# Substitutions in a nanobody against a putative pterin-4-alpha-carbinolamine dehydratase

Our target was a small protein, a putative pterin-4-alpha-carbinolamine dehydratase. The site on it combined a helix, the loop that follows, and one residue of a strand.

Here is the target: MAIPSPLTDAERARLPEVLPDWSVVEGRDAIQRTYRFADFSTAWAFMSRGALSAEQLGHHPEWFNVYNRVEVVLTTHDCGGLSELDVALARALDTFARPLVEPAD

And here is the starting binder, a nanobody: QVKLEESGGGLVQAGGSLRLSCAASGRTSSILIMGWFRQTPGKERELVAAIGWSSSSTHYADSVKGRFTISRDNAKSTVYLQMNSLKPEDTAVYYCAALPTNSLRYYWGPGTQVTVSS

This is the structural model for those sequences.
């Protein structure tokens, strides 16, 4: 797979719409989000889906888990900052989290 | 902190033209992108046009391509939206917006009303 390109200005202009729950890491061209789930089992289900998606994409997060909390940081070292791979993985993680954060019981 | 002030809104007949201005002040050196959004009551704000602060690259919503032009005056830290061939559907509050290099959150101006009569 080719080295990913940095996000263009047009792509960055749309990030607040695409990733409304994410924020920038201070001092880095990187984005972050903290997810909270009902318990560890649910957090692990989220991380398990996330890990498989990351492996398929060939792009992996910096992340940390304690019990029901998962802290995720995304950036692309090969291009020195944010790329479309970061956005793709962030969107996948948001999709996986949505039914787990607000279950439809 | 970036402060934005819009001007140039108003009432215009369909087919007419209007030019919006947005002056940026404060920490303008940290701005990555300037843009214009619009909002009709009961709907979400939508991106109309964006311009890179340094690159001058531009982006337009499909609904305004060929009719609207975004531009920037480096000396005045001002962004313009030239709106031609206006349609009643363009009626909205138009907001100037600035996206800093270190944020996923736009700074917003107070907005200016544009009303296009048929």
């Amino acid at each position: 797979m080719a080295i990913p390109s940095p996000l263009t200005d047009a792509e960055r202009a749309r990030l607040p719409e695409v990733l409304p729950d994410w924020s920038v890491v201070e001092g880095r061209d990187a984005i972050q989000r903290t997810y909270r789930f009902a318990d560890f089992s649910t957090a692990w289900a989220f991380m398990s889906r996330g890990a498989l998606s990351a492996e398929q994409l060939g792009h992996h997060p910096e992340w940390f888990n304690v019990y029901n909390r998962v802290e995720v940081v995304l950036t692309t070292h090969d291009c020195g900052g944010l790329s479309e791979l970061d956005v793709a993985l962030a969107r996948a993680l948001d999709t996986f989290a949505r039914p787990l954060v607000e279950p439809a019981d | 902190q970036v402060k934005l002030e819009e001007s140039g809104g108003g009432l215009v007949q369909a087919g007419g033209s209007l030019r919006l201005s947005c002056a940026a002040s404060g920490r303008t050196s940290s701005i990555l992108i300037m843009g214009w959004f619009r909002q009709t009551p009961g709907k979400e704000r939508e991106l109309v046009a964006a311009i890179g602060w340094s690159s001058s690259s531009t982006h337009y919503a499909d609904s305004v391509k060929g009719r609207f032009t975004i531009s920037r005056d480096n000396a005045k830290s001002t962004v313009y939206l030239q709106m031609n061939s206006l349609k009643p559907e363009d009626t909205a509050v138009y907001y100037c917006a600035a996206l800093p290099t270190n944020s996923l959150r736009y700074y917003w101006g107070p907005g200016t009303q544009v009303t296009v009569s048929s």

Numbering runs sequentially along each chain, with no antibody scheme. Every structure and binding outcome here was computed rather than measured.

At the start, binder I33, L47, H59 and Y106 lay against the target's helix between D9 and P16, while binder S55 and S57 hydrogen-bonded to target D9. Binder L104 and R105, in CDR3, reached the target's loop.

## Trial 1: L99W+R105F

We began in CDR3, where binder L99 grazed target R12 and P16, and binder R105 hydrogen-bonded to the backbone of target P20. The verdict on L99W+R105F was a predicted loss. The variant could not be placed reliably on the target. Aromatic bulk or the missing hydrogen bond may have been responsible, but this pair could not separate the two.

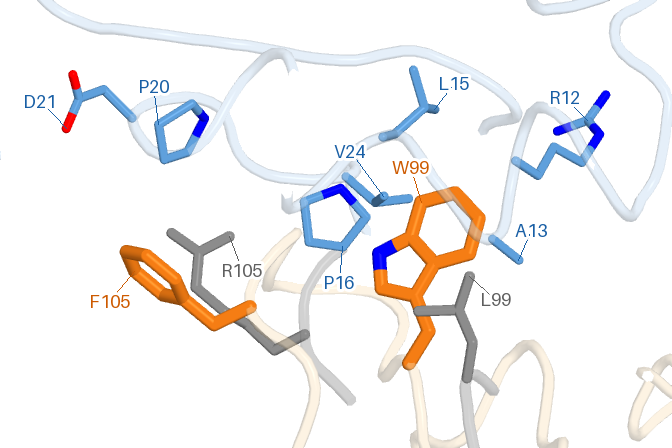
L99W+R105F near target R12, P16 and P20, with old side chains gray, new ones orange and target residues blue. In every panel, a dashed line is a polar contact in that particular model; the text follows the consensus of the predictions, so the two can differ.

## Trial 2: I33F+G52L

Binder I33, in CDR1, rested against target D9, R12 and A13, and binder G52, in CDR2, just brushed D9. The I33F+G52L variant lost predicted affinity. No convincing binding arrangement emerged. Both substitutions added bulk facing the helix, so crowding by either was plausible.

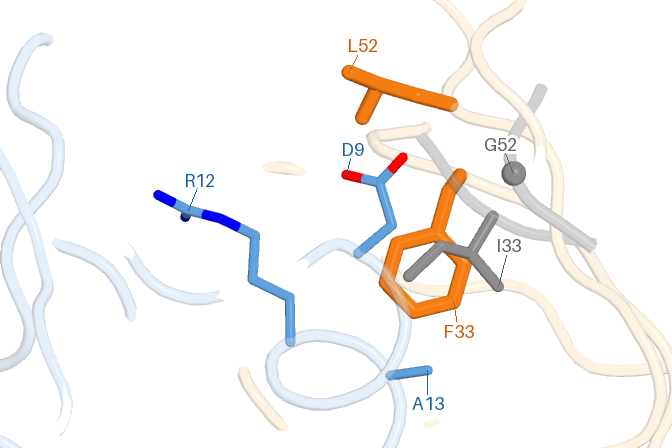
I33F+G52L beside target D9, R12 and A13.

## Trial 3: L32I

Binder L32, in CDR1, made only glancing contact with target R12. It would seem that L32I left predicted affinity lower. The binder's position became uncertain. Isoleucine branches closer to the backbone than leucine and may have disturbed CDR1, since so faint a contact explained little.

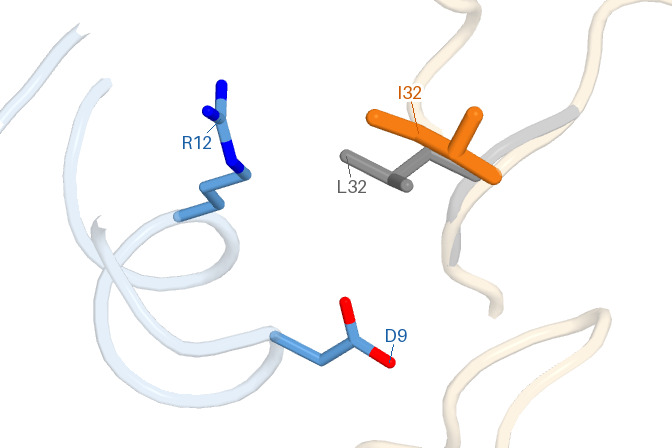
L32I beside target D9 and R12.

## Trial 4: L32I+Y106S

The same substitution near target R12 now came with one at binder Y106, which lay against target A13 and P16 and hydrogen-bonded to the A13 backbone. For L32I+Y106S, the verdict was a computed loss, with no dependable pose. Serine lacks tyrosine's ring and reach, but L32I had already lost alone, so we could not assign Y106S its share.

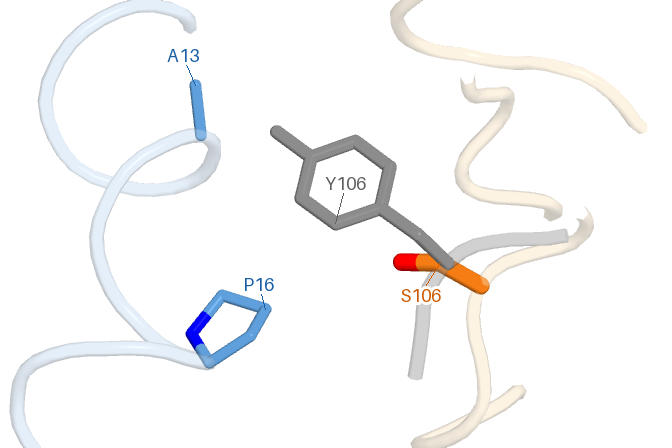
Y106S laid onto the earlier design's pose, with target A13 and P16.

## Trial 5: L104F

Now consider binder L104, nestled among target L15, W22, S23, V24 and I31. The L104F variant lost modelled affinity, and its placement was unresolved. Phenylalanine is also hydrophobic, so this largely nonpolar patch probably depended on leucine's particular size and shape.

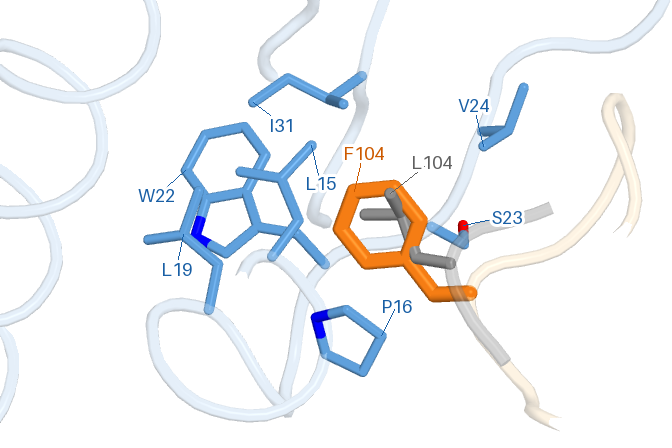
L104F among target L15, W22, S23, V24 and I31.

## Trial 6: S56G

Binder S56 sat in CDR2, between S55 and S57, with no lasting target contact. S56G appeared to leave predicted affinity higher, and the variant became the current lead. Glycine made no lasting contact either, so direct interactions did not explain the gain. Its backbone freedom perhaps eased the CDR2 turn.

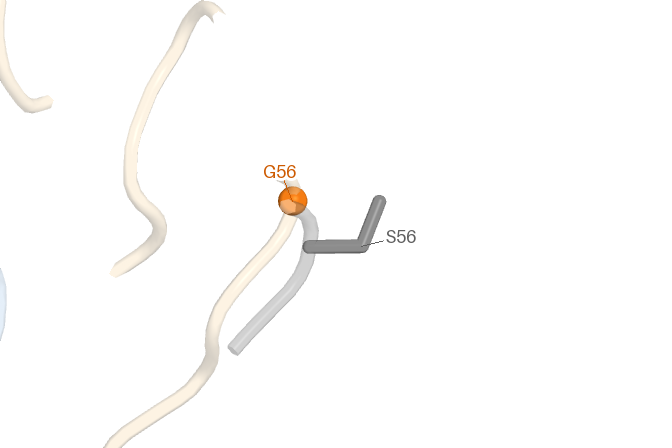
S56G, with no target residue close enough to be drawn.

## Trial 7: T101Y

In the current lead, now carrying S56G, binder T101 in CDR3 lightly touched target V24. The verdict on T101Y was a large predicted loss. No trustworthy pose remained. That light contact offered no explanation, though the ring may have been awkward for CDR3 in this particular sequence.

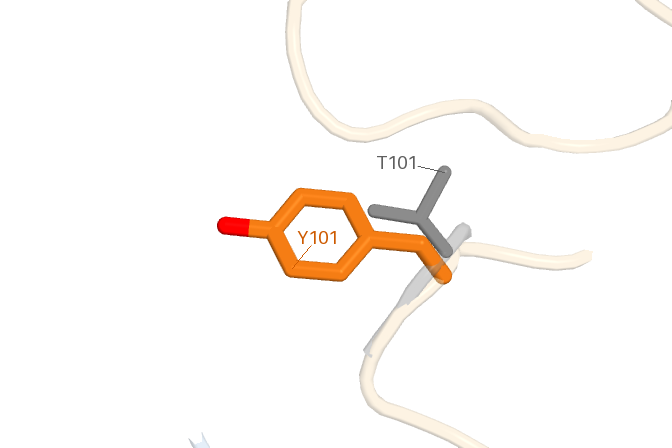
T101Y, with no target residue within drawing range.

## Trial 8: L104V

Back to binder L104, which in the current lead sat against target L15, W22, S23 and V24. The L104V variant lost a great deal of predicted affinity and could not be positioned with confidence. Valine is one carbon shorter and probably could not fill the patch, so a smaller side chain had now failed as well as a larger one.

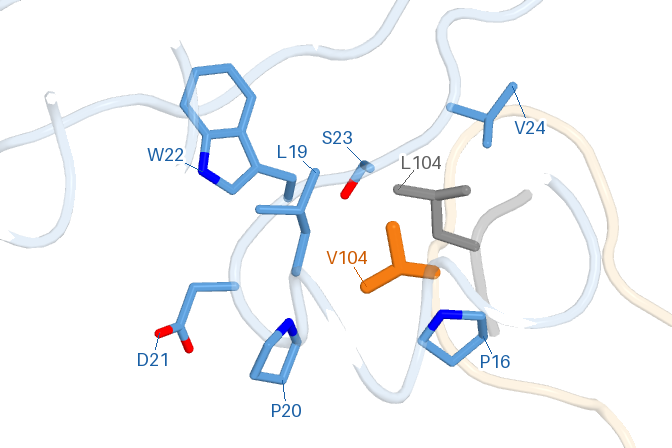
L104V near target L19, W22, S23 and V24.

## Trial 9: A50V

Binder A50, in CDR2, only just reached target A13. It would seem that A50V left computed affinity higher, and it joined S56G in the current lead. Valine now packed against A13, and the starting design's hydrogen bond from binder S57 to target D9 reappeared. Two extra methyl groups plausibly closed a gap over the small alanine and steadied CDR2.

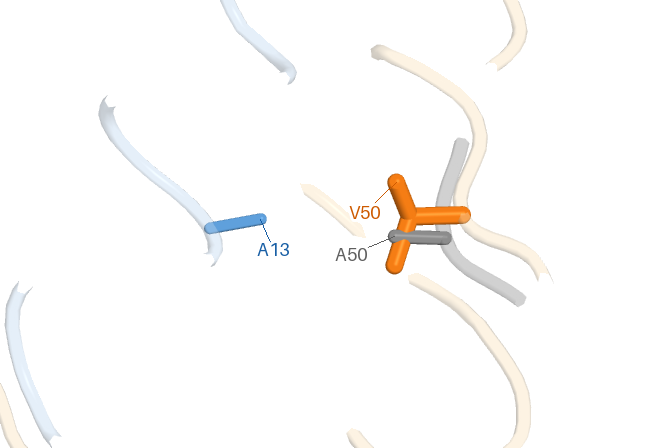
A50V opposite target A13.

## Trial 10: R105G

By now binder R105 merely skimmed target P16, without its earlier hydrogen bond. For R105G, the verdict was a large modelled loss. Glycine still skimmed P16, so the contacts did not account for it. One possibility was that a flexible residue between binder L104 and Y106 loosened the stretch that presented both to the target.

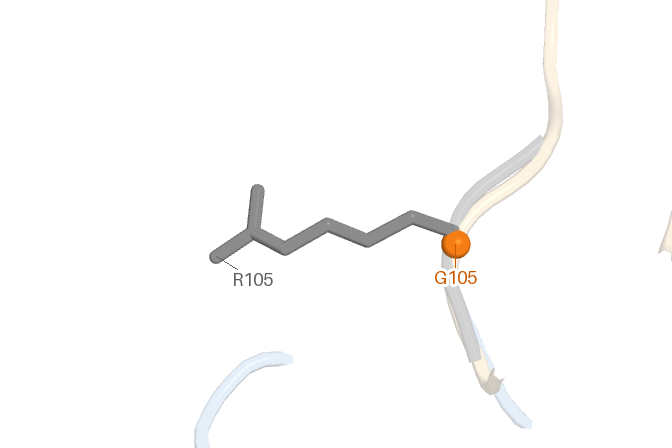
R105G, with no target residue near enough to show.

## Trial 11: M34V+N102T

Binder M34, in CDR1, had no persistent target contact, and binder N102, in CDR3, grazed target V24. The M34V+N102T variant gained predicted affinity and became the current lead, keeping A50V+S56G. Binder V34 stayed off the target and T102 still grazed target V24, leaving the gain unexplained. Either substitution, or both, may have helped the binder hold its shape.

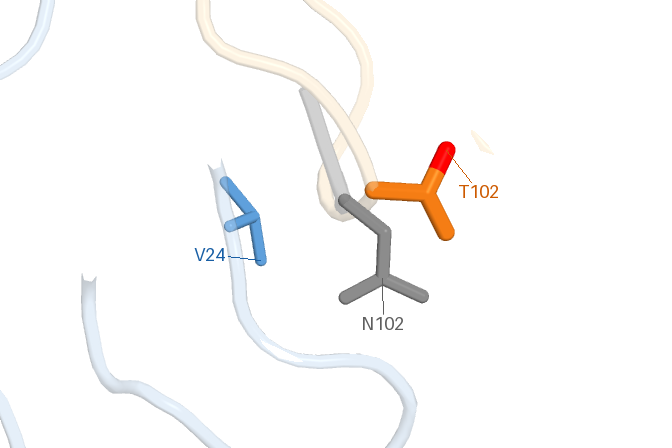
N102T beside target V24.

## Trial 12: I33T+V50F

Binder I33 and V50 both pressed on target A13, with I33 also covering target D9 and R12. I33T+V50F appeared to leave predicted affinity far lower, and no credible pose was found. Threonine offered less nonpolar surface, while phenylalanine may have overfilled the space that valine fitted. Either could have done the damage.

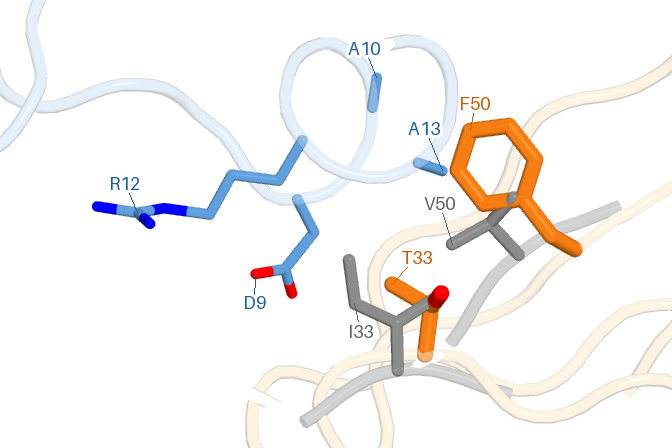
I33T+V50F facing target D9, A10, R12 and A13.

## Trial 13: S103I+L104A

Binder S103 brushed target V24, while its neighbor L104 lay on target L15, W22, S23 and V24. The verdict on S103I+L104A was a large computed loss. The binder had no well-defined placement. Cutting leucine to a methyl group probably left the patch uncovered, in keeping with L104V, although S103I may have contributed.

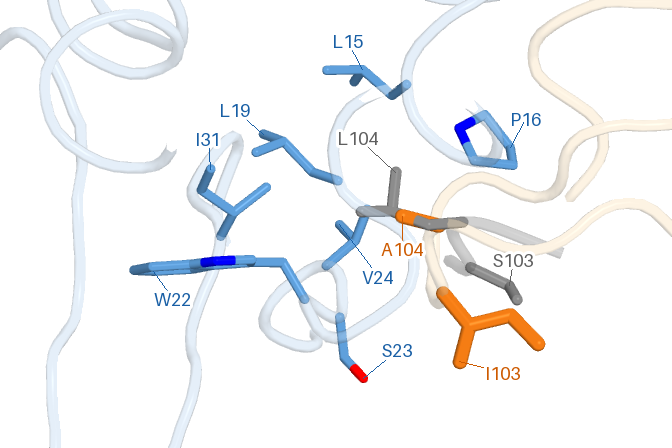
S103I+L104A near target L15, W22, S23 and V24.

## Trial 14: L32A+I33V

In CDR1, binder L32 skimmed target R12, and binder I33 leaned on target D9, R12 and A13. The L32A+I33V variant roughly kept its predicted affinity, and the current lead stayed as it was. Binder A32 now grazed D9, while V33 held D9 and A13 but no longer packed against R12. That contact thus seemed dispensable, at least in this pairing.

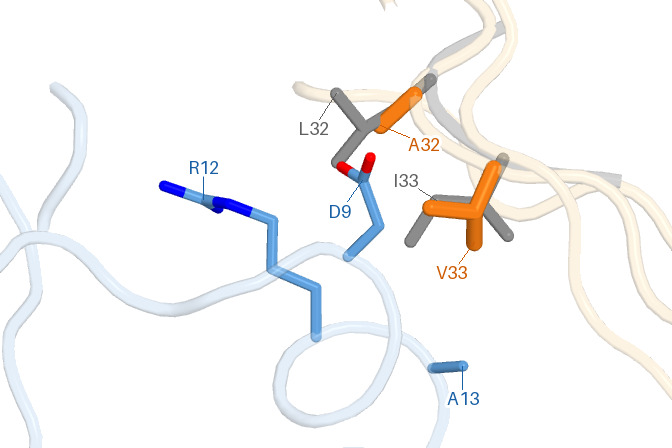
L32A+I33V beside target D9, R12 and A13.

## Trial 15: G52N+L99S

Binder G52 lay at the edge of target D9, and binder L99 by this point packed against target P16. It would seem that G52N+L99S left modelled affinity far lower. The pose was too uncertain to read. Asparagine may have crowded D9, or serine may have given up nonpolar contact with the proline ring; neither effect was isolated.

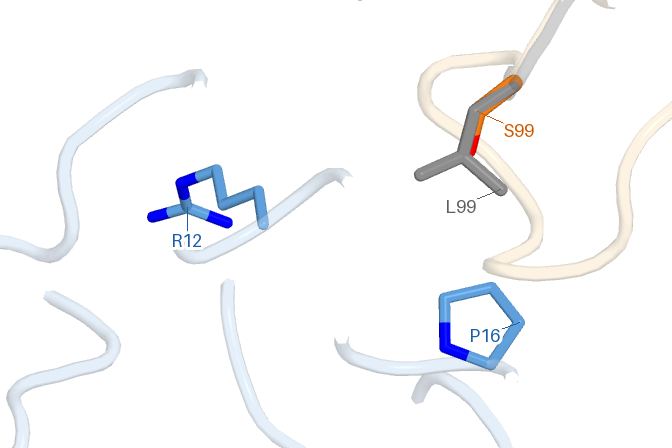
L99S laid onto the earlier design's pose, with target R12 and P16.

## Trial 16: L99R

Here binder L99, resting on target P16, changed alone. For L99R, the verdict was a large predicted loss, with no reliable placement. A long, charged side chain was probably a poor partner for proline's nonpolar ring, and nearby target R12 could have repelled it.

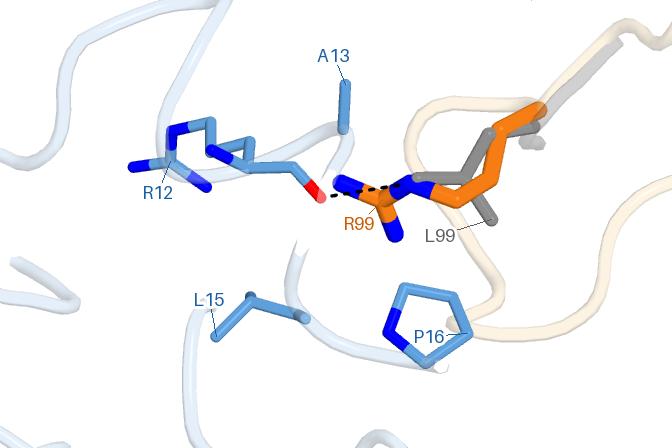
L99R near target R12, A13, L15 and P16.

## Trial 17: G52L+R105K

Binder G52 faintly touched target D9, while binder R105 no longer had any consistent target contact. The G52L+R105K variant lost predicted affinity heavily and found no convincing position. Lysine kept the positive charge, which made crowding by leucine a tempting explanation. Still, R105G had shown that position 105 could matter with little contact, so both remained suspects.

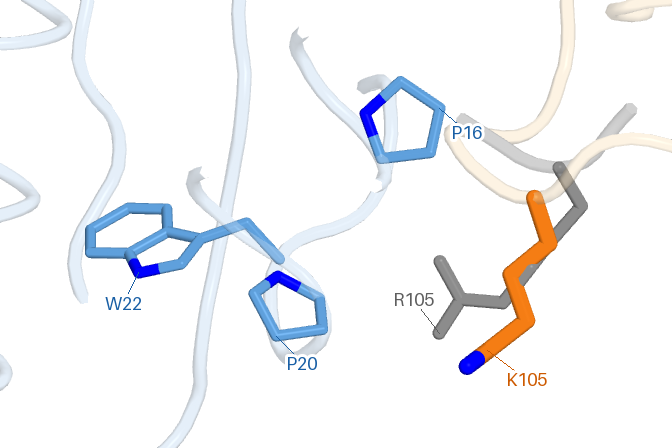
R105K near target P16, P20 and W22.

## Trial 18: T101Y

Binder T101 still lightly touched target V24, in a current lead that had acquired A50V and M34V+N102T since trial 7. T101Y appeared to leave predicted affinity about where it was, and it was not carried forward. Tyrosine, too, only grazed V24. The contacts did not explain why a once costly substitution was now tolerated, but the intervening substitutions may have changed how CDR3 accommodated it.

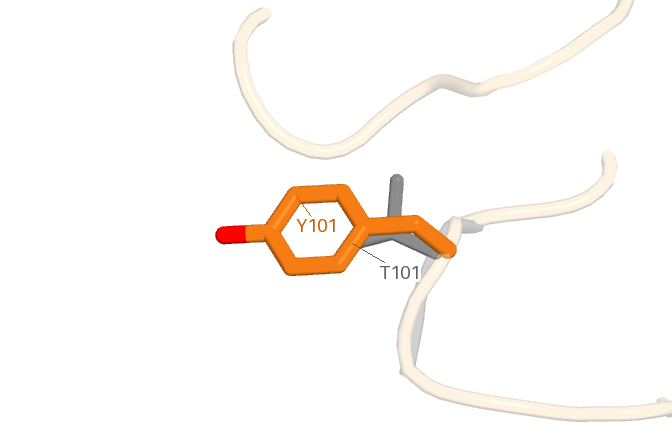
T101Y, with no target residue close enough to appear.

## The resulting design: M34V+A50V+S56G+N102T

The best design overall came from trial 11: QVKLEESGGGLVQAGGSLRLSCAASGRTSSILIVGWFRQTPGKERELVAVIGWSSGSTHYADSVKGRFTISRDNAKSTVYLQMNSLKPEDTAVYYCAALPTTSLRYYWGPGTQVTVSS

It was predicted to bind far better than the start, although its modelled interface was only moderately confident. Of its four substitutions, only A50V put a new side chain firmly against the target.

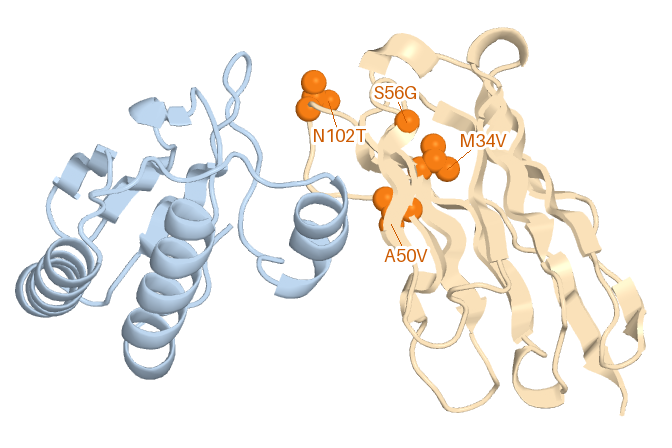
The whole final complex, with the target pale blue, the binder pale orange and the M34V+A50V+S56G+N102T side chains as orange spheres.

## What this target wants from a binder

So what did the predictions favor? Along the target's helix, they favored modest aliphatic side chains: binder I33 over D9, R12 and A13, binder V50 on A13, and binder L99 on P16. Valine also served at binder position 33 when paired with L32A. Binder Y106 supplied a ring against target A13 and P16, plus a hydrogen bond to the A13 backbone. Small polar binder residues, S55 and S57, hydrogen-bonded to target D9, while binder L47 and H59 covered target R14 and A10, respectively; those four binder positions were never varied.

At the patch formed by target L15, W22, S23 and V24, the predictions favored leucine at binder position 104 over both larger and smaller replacements. They also favored binder residues with little or no contact: G56, the V34 and T102 pair, and arginine over glycine at 105.

In the binder, they argued against arginine at 99 and isoleucine at 32. Less certainly, since the substitutions came in pairs, they disfavored a side chain at 52, an aromatic ring at 33, 50 or 99, and serine at 99 or 106. Tyrosine at 101 brought no predicted gain, and whether it was tolerated depended on the rest of the binder.